Q: The target is a DNA-binding transcriptional regulator of the XRE family, from Clostridiaceae, and the sequence shown may be only one domain of it. The binder is a nanobody. Target sequence: MTIVAKNENLRAARLRSGMSIRMLSKTAGLSTATVSKIENKKSMPNPSTAKKICEALNSDFDNLFEITESGKGV
Starting nanobody sequence: QVQLVQSGGGLVQAGGSLRLSCAASVRGFSIILMGWYRQAPGKQRELVADIFSDGSKNYADSGKGRFTISRDNAKNTVYLQMNRLKPEDTAVYYCHAVLIGPGLEQAWGQGTQVTVSS

Modelled complex:
């Protein structure tokens, strides 16, 4: 079971919240590298990381992420 | 570029309903997110609801259960159905869109007044 970002939705939610990647990282309590990699589908968040991003962006999980059974390579 | 044209709004008694519409004029852009914000006098602009191009929706707590956002992709139009309106819902409502074209852009509608009398 793998969590995958909806990258266009994530970018849109960040932009409508007025946040740079740095601001989102600070608000979510994550490194900028972590946020950048997730937004660009270069890293898959664990559930805690995905929750932090959703809370920082005031968005439901299904707005920003989806769950896949097999994971499509990283 | 993109123009957002709002319609709807007006004066309504508490308990009433209004439907807001916002039509986007788009060329060369994909609209990823459309939504509604509101601003009461002396307060900050706040999110009311938004809807992504994949149909997933997000509602602020203030209108949850009373407001419904929907989107007509063929018309590039977003709607906000507001039921059981309260005086606290009085504000200027702004349509908002996030778009992908040459870059990532935002657009705002002109605003429409909603006034809920007791």
């Amino acid at each position: 079971m793998t969590i995958v970002a909806k990258n266009e939705n994530l970018r849109a939610a960040r932009l409508r919240s007025g946040m740079s990647i740095r601001m989102l990282s600070k608000t979510a309590g994550l490194s900028t590298a972590t946020v950048s990699k997730i937004e660009n589908k270069k890293s898959m968040p664990n559930p805690s990381t995905a929750k932090k991003i959703c809370e920082a962006l005031n968005s439901d999980f299904d707005n920003l992420f989806e769950i896949t059974e097999s994971g499509k390579g990283v | 570029q993109v123009q957002l044209v709002q319609s709807g709004g007006g004066l309504v008694q508490a308990g009433g309903s209004l439907r807001l519409s916002c039509a986007a004029s788009v060329r060369g852009f994909s609209i990823i997110l459309m939504g509604w914000y509101r601003q009461a006098p002396g307060k900050q602009r706040e999110l009311v609801a938004d809807i992504f191009s994949d149909g997933s929706k997000n509602y602020a707590d203030s209108g949850k259960g009373r407001f419904t956002i929907s989107r007509d992709n063929a018309k590039n139009t977003v709607y906000l159905q507001m039921n059981r309106l309260k005086p606290e819902d009085t504000a200027v409502y702004y349509c908002h869109a996030v778009l992908i074209g040459p870059g990532l852009e935002q657009a705002w509608g002109q605003g429409t007044q909603v006034t809920v009398s007791s």
Where on the target does the nanobody sit?

A: It sits on a patch made of one helix face, from Glu8 to Arg16, and a second stretch running from Leu57 to Leu64, with Lys6 at the edge. The patch mixes small and greasy residues (Ala12, Ala13, Leu15) with positive charges (Lys6, Arg11, Arg16) and negative ones (Glu8, Asp60, Asp62). All three CDRs touch it. Both the structures and the outcomes discussed here come from a prediction model, and no experiment has tested them. Residues are numbered sequentially along each chain, not by an antibody scheme.

Q: Start with CDR3. What does L104W do?

A: Predicted binding is greatly improved, so Trp104 joins the baseline. Leu104 rests against target Arg11 and Leu15. Trp104 keeps both and also reaches Glu8 and Ala12. The likely reason is size: a broad aromatic side chain can cover more of this helix than leucine can.

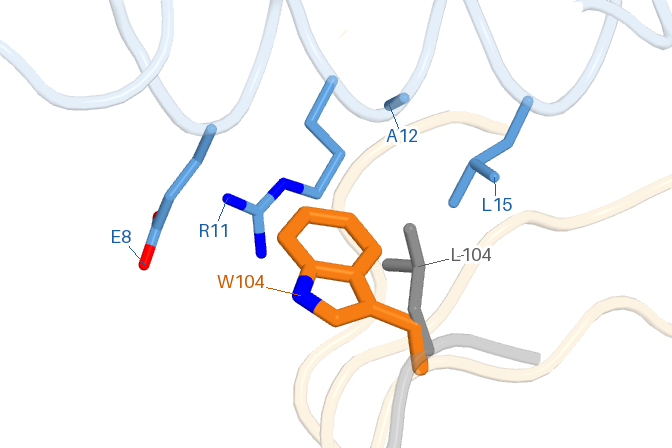
Close-up of L104W, with the old side chain in gray, the new one in orange and target residues Glu8, Arg11, Ala12 and Leu15 in blue. In every panel, a dashed line is a polar contact in that particular model; the description keeps to bonds found in a majority of the models.

Q: The next candidate combines L33F in CDR1 with D50T and F52L in CDR2. How does it fare?

A: It falls far behind in the prediction, and the baseline stands. In the baseline, Leu33 sits on target Ala12 and Arg16, Asp50 forms a salt bridge with Arg16, and Phe52 covers Asn9 and Asn63. With all three changed, the model finds no docked arrangement it trusts. Losing the aromatic ring at 52 may contribute, but the mutations can't be separated here.

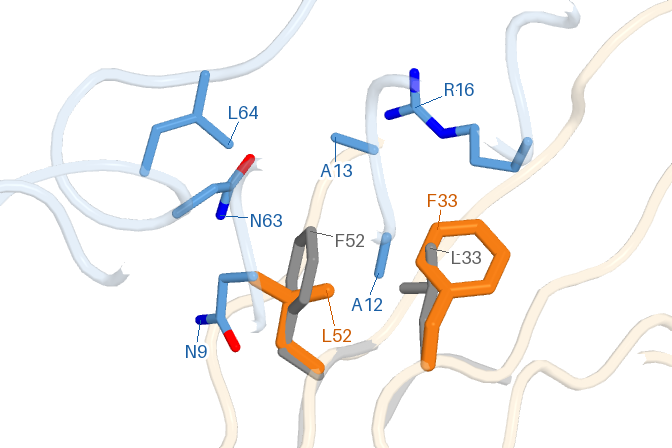
Close-up of F52L and L33F, laid onto the earlier design's pose, with target residues Asn9, Ala12, Ala13, Arg16, Asn63 and Leu64.

Q: What about L33F again, this time with W104F?

A: Predicted affinity is much lower, and neither mutation is kept. Once more the docked pose is lost, so there are no new contacts to compare. Phenylalanine is aromatic but smaller than tryptophan, so it may cover less of the surface formed by target Glu8, Arg11, Ala12 and Leu15. L33F could equally be at fault.

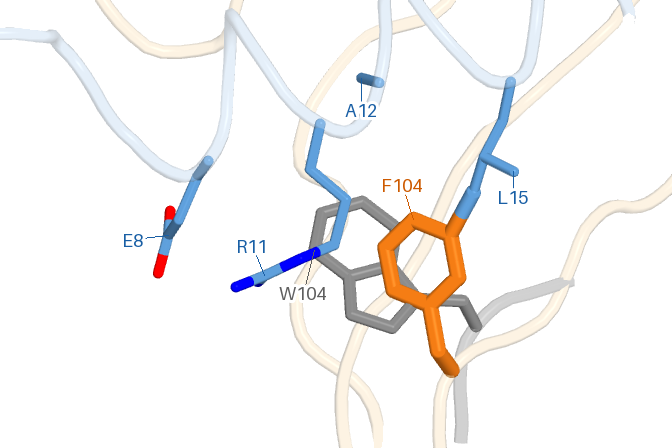
Close-up of W104F, with target residues Glu8, Arg11, Ala12 and Leu15.

Q: Now three CDR2 mutations together: D50E, F52V and D54I?

A: Predicted binding is far weaker, so the baseline doesn't change. Asp54 normally forms a salt bridge with target Lys6 and a hydrogen bond with Asn9. Isoleucine has no charge or polar group to do either, which is a plausible cause. D50E keeps its negative charge, while F52V gives up the ring. The model can't place this candidate reliably, and the three effects stay tangled.

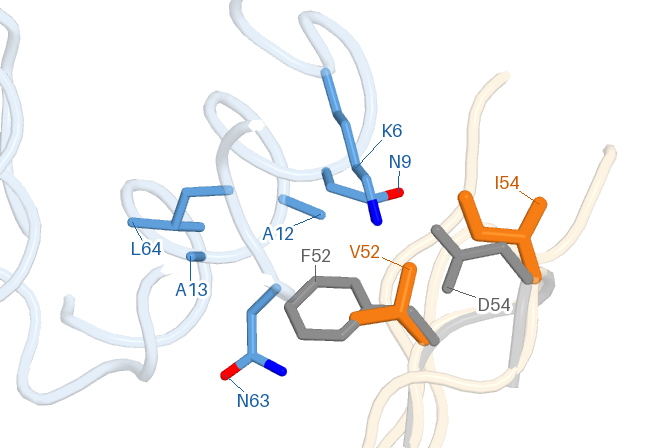
Close-up of D54I and F52V, laid onto the earlier design's pose, with target residues Lys6, Asn9, Ala12, Ala13, Asn63 and Leu64.

Q: Next come S30R in CDR1 and S56T in CDR2. What is the verdict?

A: This candidate comes out clearly ahead in the prediction, and both mutations are carried forward. Ser30 has no lasting contact with the target, whereas Arg30 forms a salt bridge with Glu8, as opposite charges would favor. Thr56 keeps serine's hydrogen bond to target Asn63 and also touches Asp62. The pair was changed together, so the gain can't yet be divided between them.

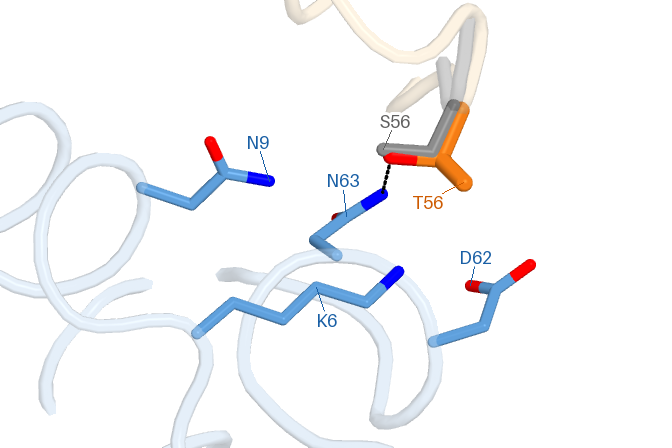
Close-up of S56T, with target residues Lys6, Asn9, Asp62 and Asn63.

Q: Does the interface tolerate F52S together with W104V?

A: No: predicted binding is sharply reduced, and the baseline keeps Phe52 and Trp104. Both mutations replace a large aromatic side chain with a small one, which probably leaves too little contact surface. The predicted pose becomes unreliable, and the result doesn't say which loss matters more.

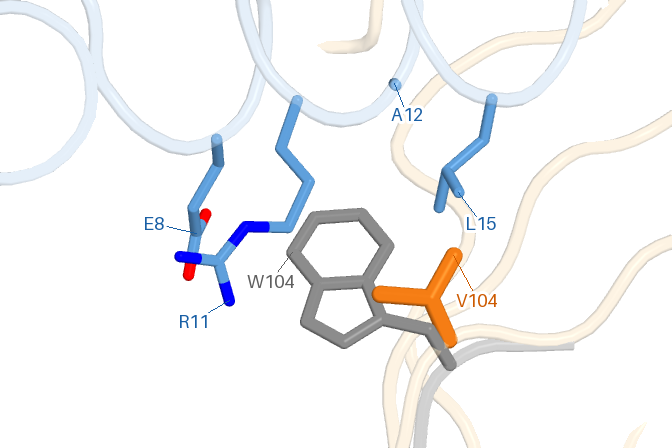
Close-up of W104V, laid onto the earlier design's pose, with target residues Glu8, Arg11, Ala12 and Leu15.

Q: Consider R30Y in CDR1 with K57D and N58T in CDR2.

A: The prediction puts it far behind, so none of the three is adopted. Tyr30 only grazes target Glu8, having no positive charge to pair with it, and that may be part of the problem. Residue 57 still hydrogen-bonds to Asn63 through its own backbone, whichever side chain it carries. Thr58 trades the binder asparagine's bond to the backbone of target Asn58 for one to Asn63.

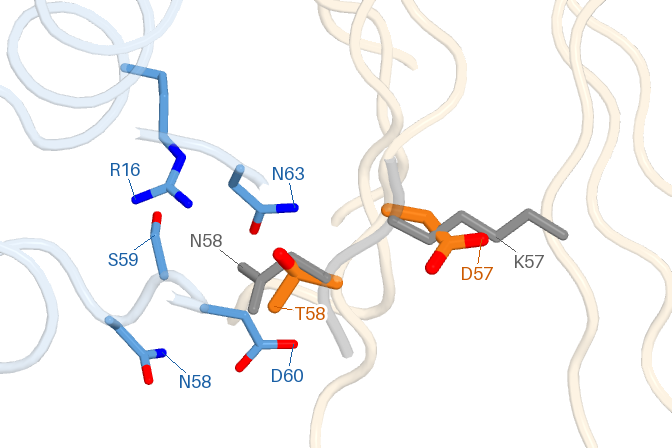
Close-up of N58T and K57D, with target residues Arg16, Asn58, Ser59, Asp60 and Asn63.

Q: And L33I, N58Q and W104Q, spread over the three CDRs?

A: Predicted affinity drops a long way, and the baseline holds. Ile33 keeps leucine's contacts with target Ala12 and Arg16. Gln58 brushes several residues without a firm hold on any. The clearest loss is at 104, where glutamine makes no steady contact, perhaps because a polar chain is a poor substitute for a large aromatic one. Contacts from Tyr37 and Gln106 disappear too, so the blame can't be pinned on one mutation.

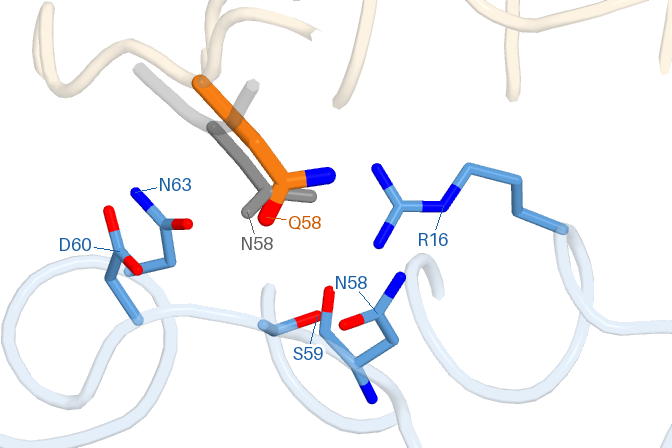
Close-up of N58Q, with target residues Arg16, Asn58, Ser59, Asp60 and Asn63.

Q: What happens with H96G alone, in CDR3?

A: Predicted binding is essentially unchanged, and the baseline retains His96. The histidine rests on target Arg16, and glycine, with no side chain, has no steady contact there. Tyr37 also loses its hydrogen bond to the backbone of Arg16, while Phe52 gains contact with Ala13. The histidine's contact therefore seems to contribute little.

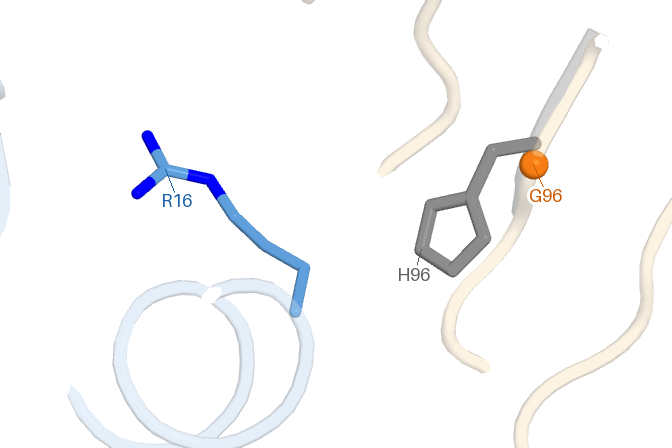
Close-up of H96G, with target residue Arg16.

Q: F52Y keeps an aromatic ring. How does it do alongside Q106N in CDR3?

A: Predicted binding is much weaker, so both are dropped. Tyr52 still covers target Asn9 and Asn63, and adds Ala12. Asn106 keeps the hydrogen bond to the backbone of Leu15 but no longer rests against that residue. These modest changes don't explain so large a fall, nor do they show which mutation causes it.

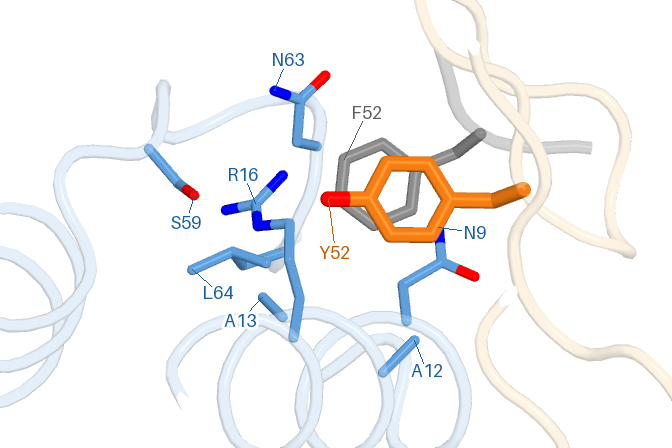
Close-up of F52Y, with target residues Asn9, Ala12, Ala13, Arg16, Ser59, Asn63 and Leu64.

Q: Then two serines in CDR2, D54S and T56S?

A: The candidate lands far behind in the prediction, and the baseline remains. Ser54 loses the salt bridge with target Lys6 and merely skims Asn9. Ser56 still touches Asn63 but loses both the hydrogen bond to it and the contact with Asp62. The missing negative charge at 54 is a likely factor, though this pair alone can't prove it.

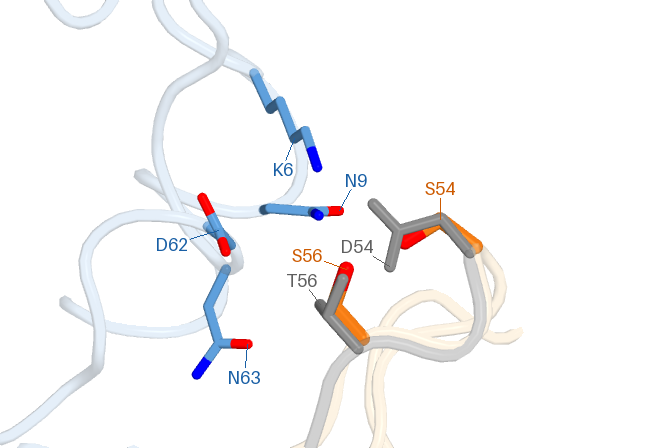
Close-up of T56S and D54S, with target residues Lys6, Asn9, Asp62 and Asn63.

Q: H96G returns, now with N58R in CDR2 and V98I in CDR3. What changes?

A: Predicted binding is improved, and all three mutations enter the baseline. Arg58 hydrogen-bonds to Ser59 and to the backbone of Leu57, and rests on Ser59 and Asn63. Ile98, slightly larger than valine, touches Leu15 and Arg16 as well as Ala12. H96G made no difference alone, so the gain more likely comes from the other two, though they aren't separated. Notably, Asp50 loses its salt bridge with Arg16 and the candidate still advances.

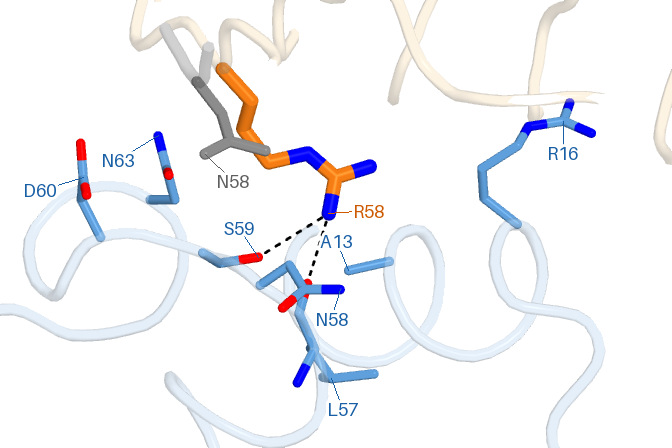
Close-up of N58R, with target residues Ala13, Arg16, Leu57, Asn58, Ser59, Asp60 and Asn63.

Q: In that new baseline, what does R30L do by itself?

A: Predicted affinity is far lower, so Arg30 stays. Its salt bridge with target Glu8 gives way to a glancing touch from leucine, which has no charge to offer. Since nothing else is mutated, this ties the loss to position 30.

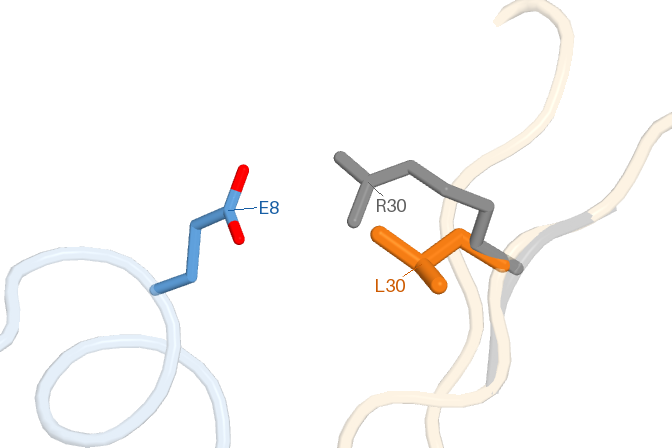
Close-up of R30L, with target residue Glu8.

Q: And F52Q, also a single mutation?

A: Predicted binding is drastically reduced, and Phe52 is retained. It covers target Asn9, Ala13 and Asn63 in the baseline. With glutamine the model has no dependable pose, presumably because a polar, non-aromatic chain can't replace the phenyl ring's contact.

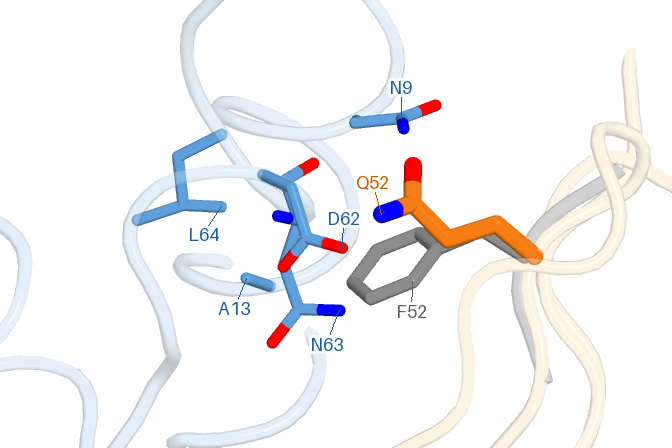
Close-up of F52Q, laid onto the earlier design's pose, with target residues Asn9, Ala13, Asp62, Asn63 and Leu64.

Q: What of L33R in CDR1 with D54N in CDR2?

A: It trails the baseline by a wide margin in the prediction, and neither is kept. Leu33 sits against target Arg16, so an arginine there may bring two positive charges together. Asn54 is also neutral and can't form aspartate's salt bridge with Lys6. The pose is lost, and either mutation could be responsible.

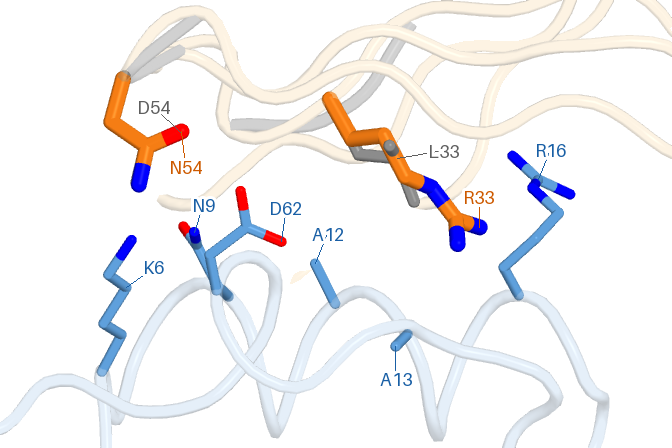
Close-up of L33R and D54N, laid onto the earlier design's pose, with target residues Lys6, Asn9, Ala12, Ala13, Arg16 and Asp62.

Q: Does D54S alone settle the question about position 54?

A: Largely. Predicted binding is far weaker with this one mutation, so Asp54 remains in the baseline. Serine is polar but uncharged, so it can't form the salt bridge with target Lys6, and the model no longer finds a trustworthy pose. The loss here belongs to position 54 itself.

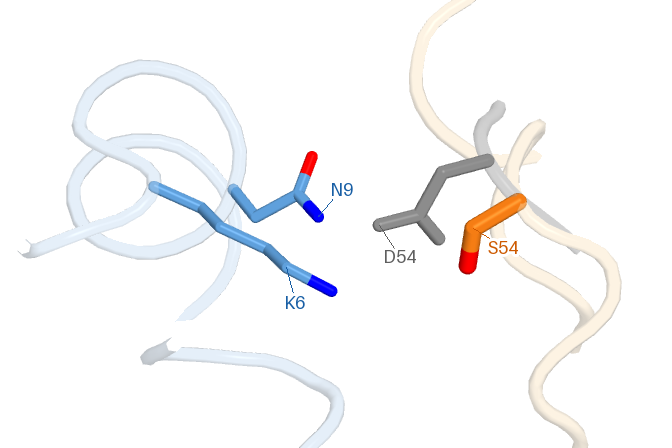
Close-up of D54S, with target residues Lys6 and Asn9.

Q: Next, R58K in CDR2 with I100Y in CDR3?

A: The candidate comes out far behind in the prediction, and the baseline is kept. Lys58 gains a salt bridge with target Asp60, and Asp50 recovers its own with Arg16. Against that, arginine's hydrogen bonds to Ser59 and the Leu57 backbone vanish, Tyr100 hardly meets Glu8, and hydrogen bonds from Tyr37, Gln106 and the backbone of Ala97 are lost. New charge pairs evidently don't make up for the rest, but the two mutations can't be told apart.

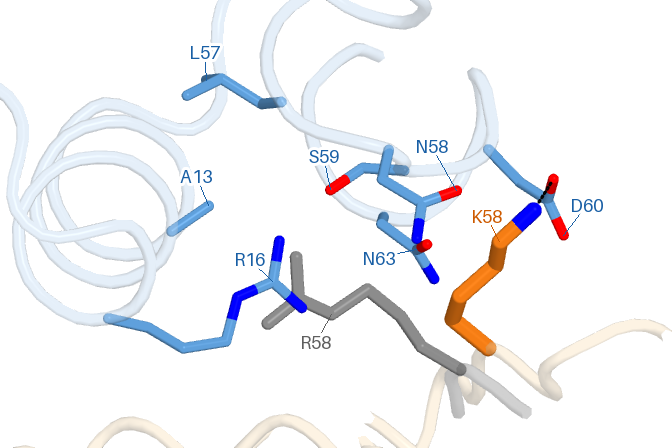
Close-up of R58K, with target residues Ala13, Arg16, Leu57, Asn58, Ser59, Asp60 and Asn63.

Q: Which design is the overall best?

A: The baseline as it now stands, carrying S30R, S56T, N58R, H96G, V98I and L104W. It is predicted to bind far better than the start. Best design's sequence: QVQLVQSGGGLVQAGGSLRLSCAASVRGFRIILMGWYRQAPGKQRELVADIFSDGTKRYADSGKGRFTISRDNAKNTVYLQMNRLKPEDTAVYYCGAILIGPGWEQAWGQGTQVTVSS

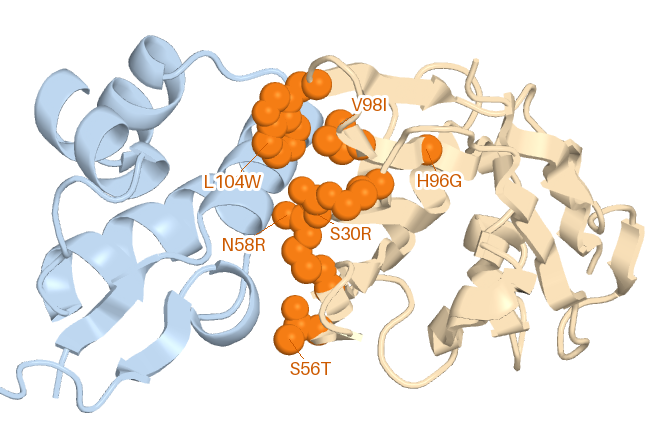
The whole final complex, with the target in pale blue, the binder in pale orange and the side chains that differ from the start as orange spheres.

Q: So what does this target want from a binder?

A: The predictions favor three anchors, each supported by a mutation tested alone. Position 104 wants a large aromatic: tryptophan beats leucine, and phenylalanine, valine and glutamine all appear in failed combinations. Position 52 wants phenylalanine: glutamine fails alone, smaller chains fail in company, and tyrosine's failure is unresolved because Q106N came with it. Position 54 wants aspartate, whose negative charge meets target Lys6.

Position 30 favors arginine, facing Glu8; leucine fails there alone. Arg58 and Ile98 look helpful, but they arrived together. Thr56 arrived with Arg30, so its own share is unknown. Leu33 is best left alone for now, since every replacement failed, though always alongside other mutations.

Not every contact deserves protection. His96 can become glycine at no predicted cost, and the salt bridge from Asp50 to Arg16 can disappear while the design improves, although mutating Asp50 itself was never tested alone. What the predictions advise against is shrinking the aromatics, neutralizing Asp54 or Arg30, or counting on a new salt bridge to make up for other lost contacts.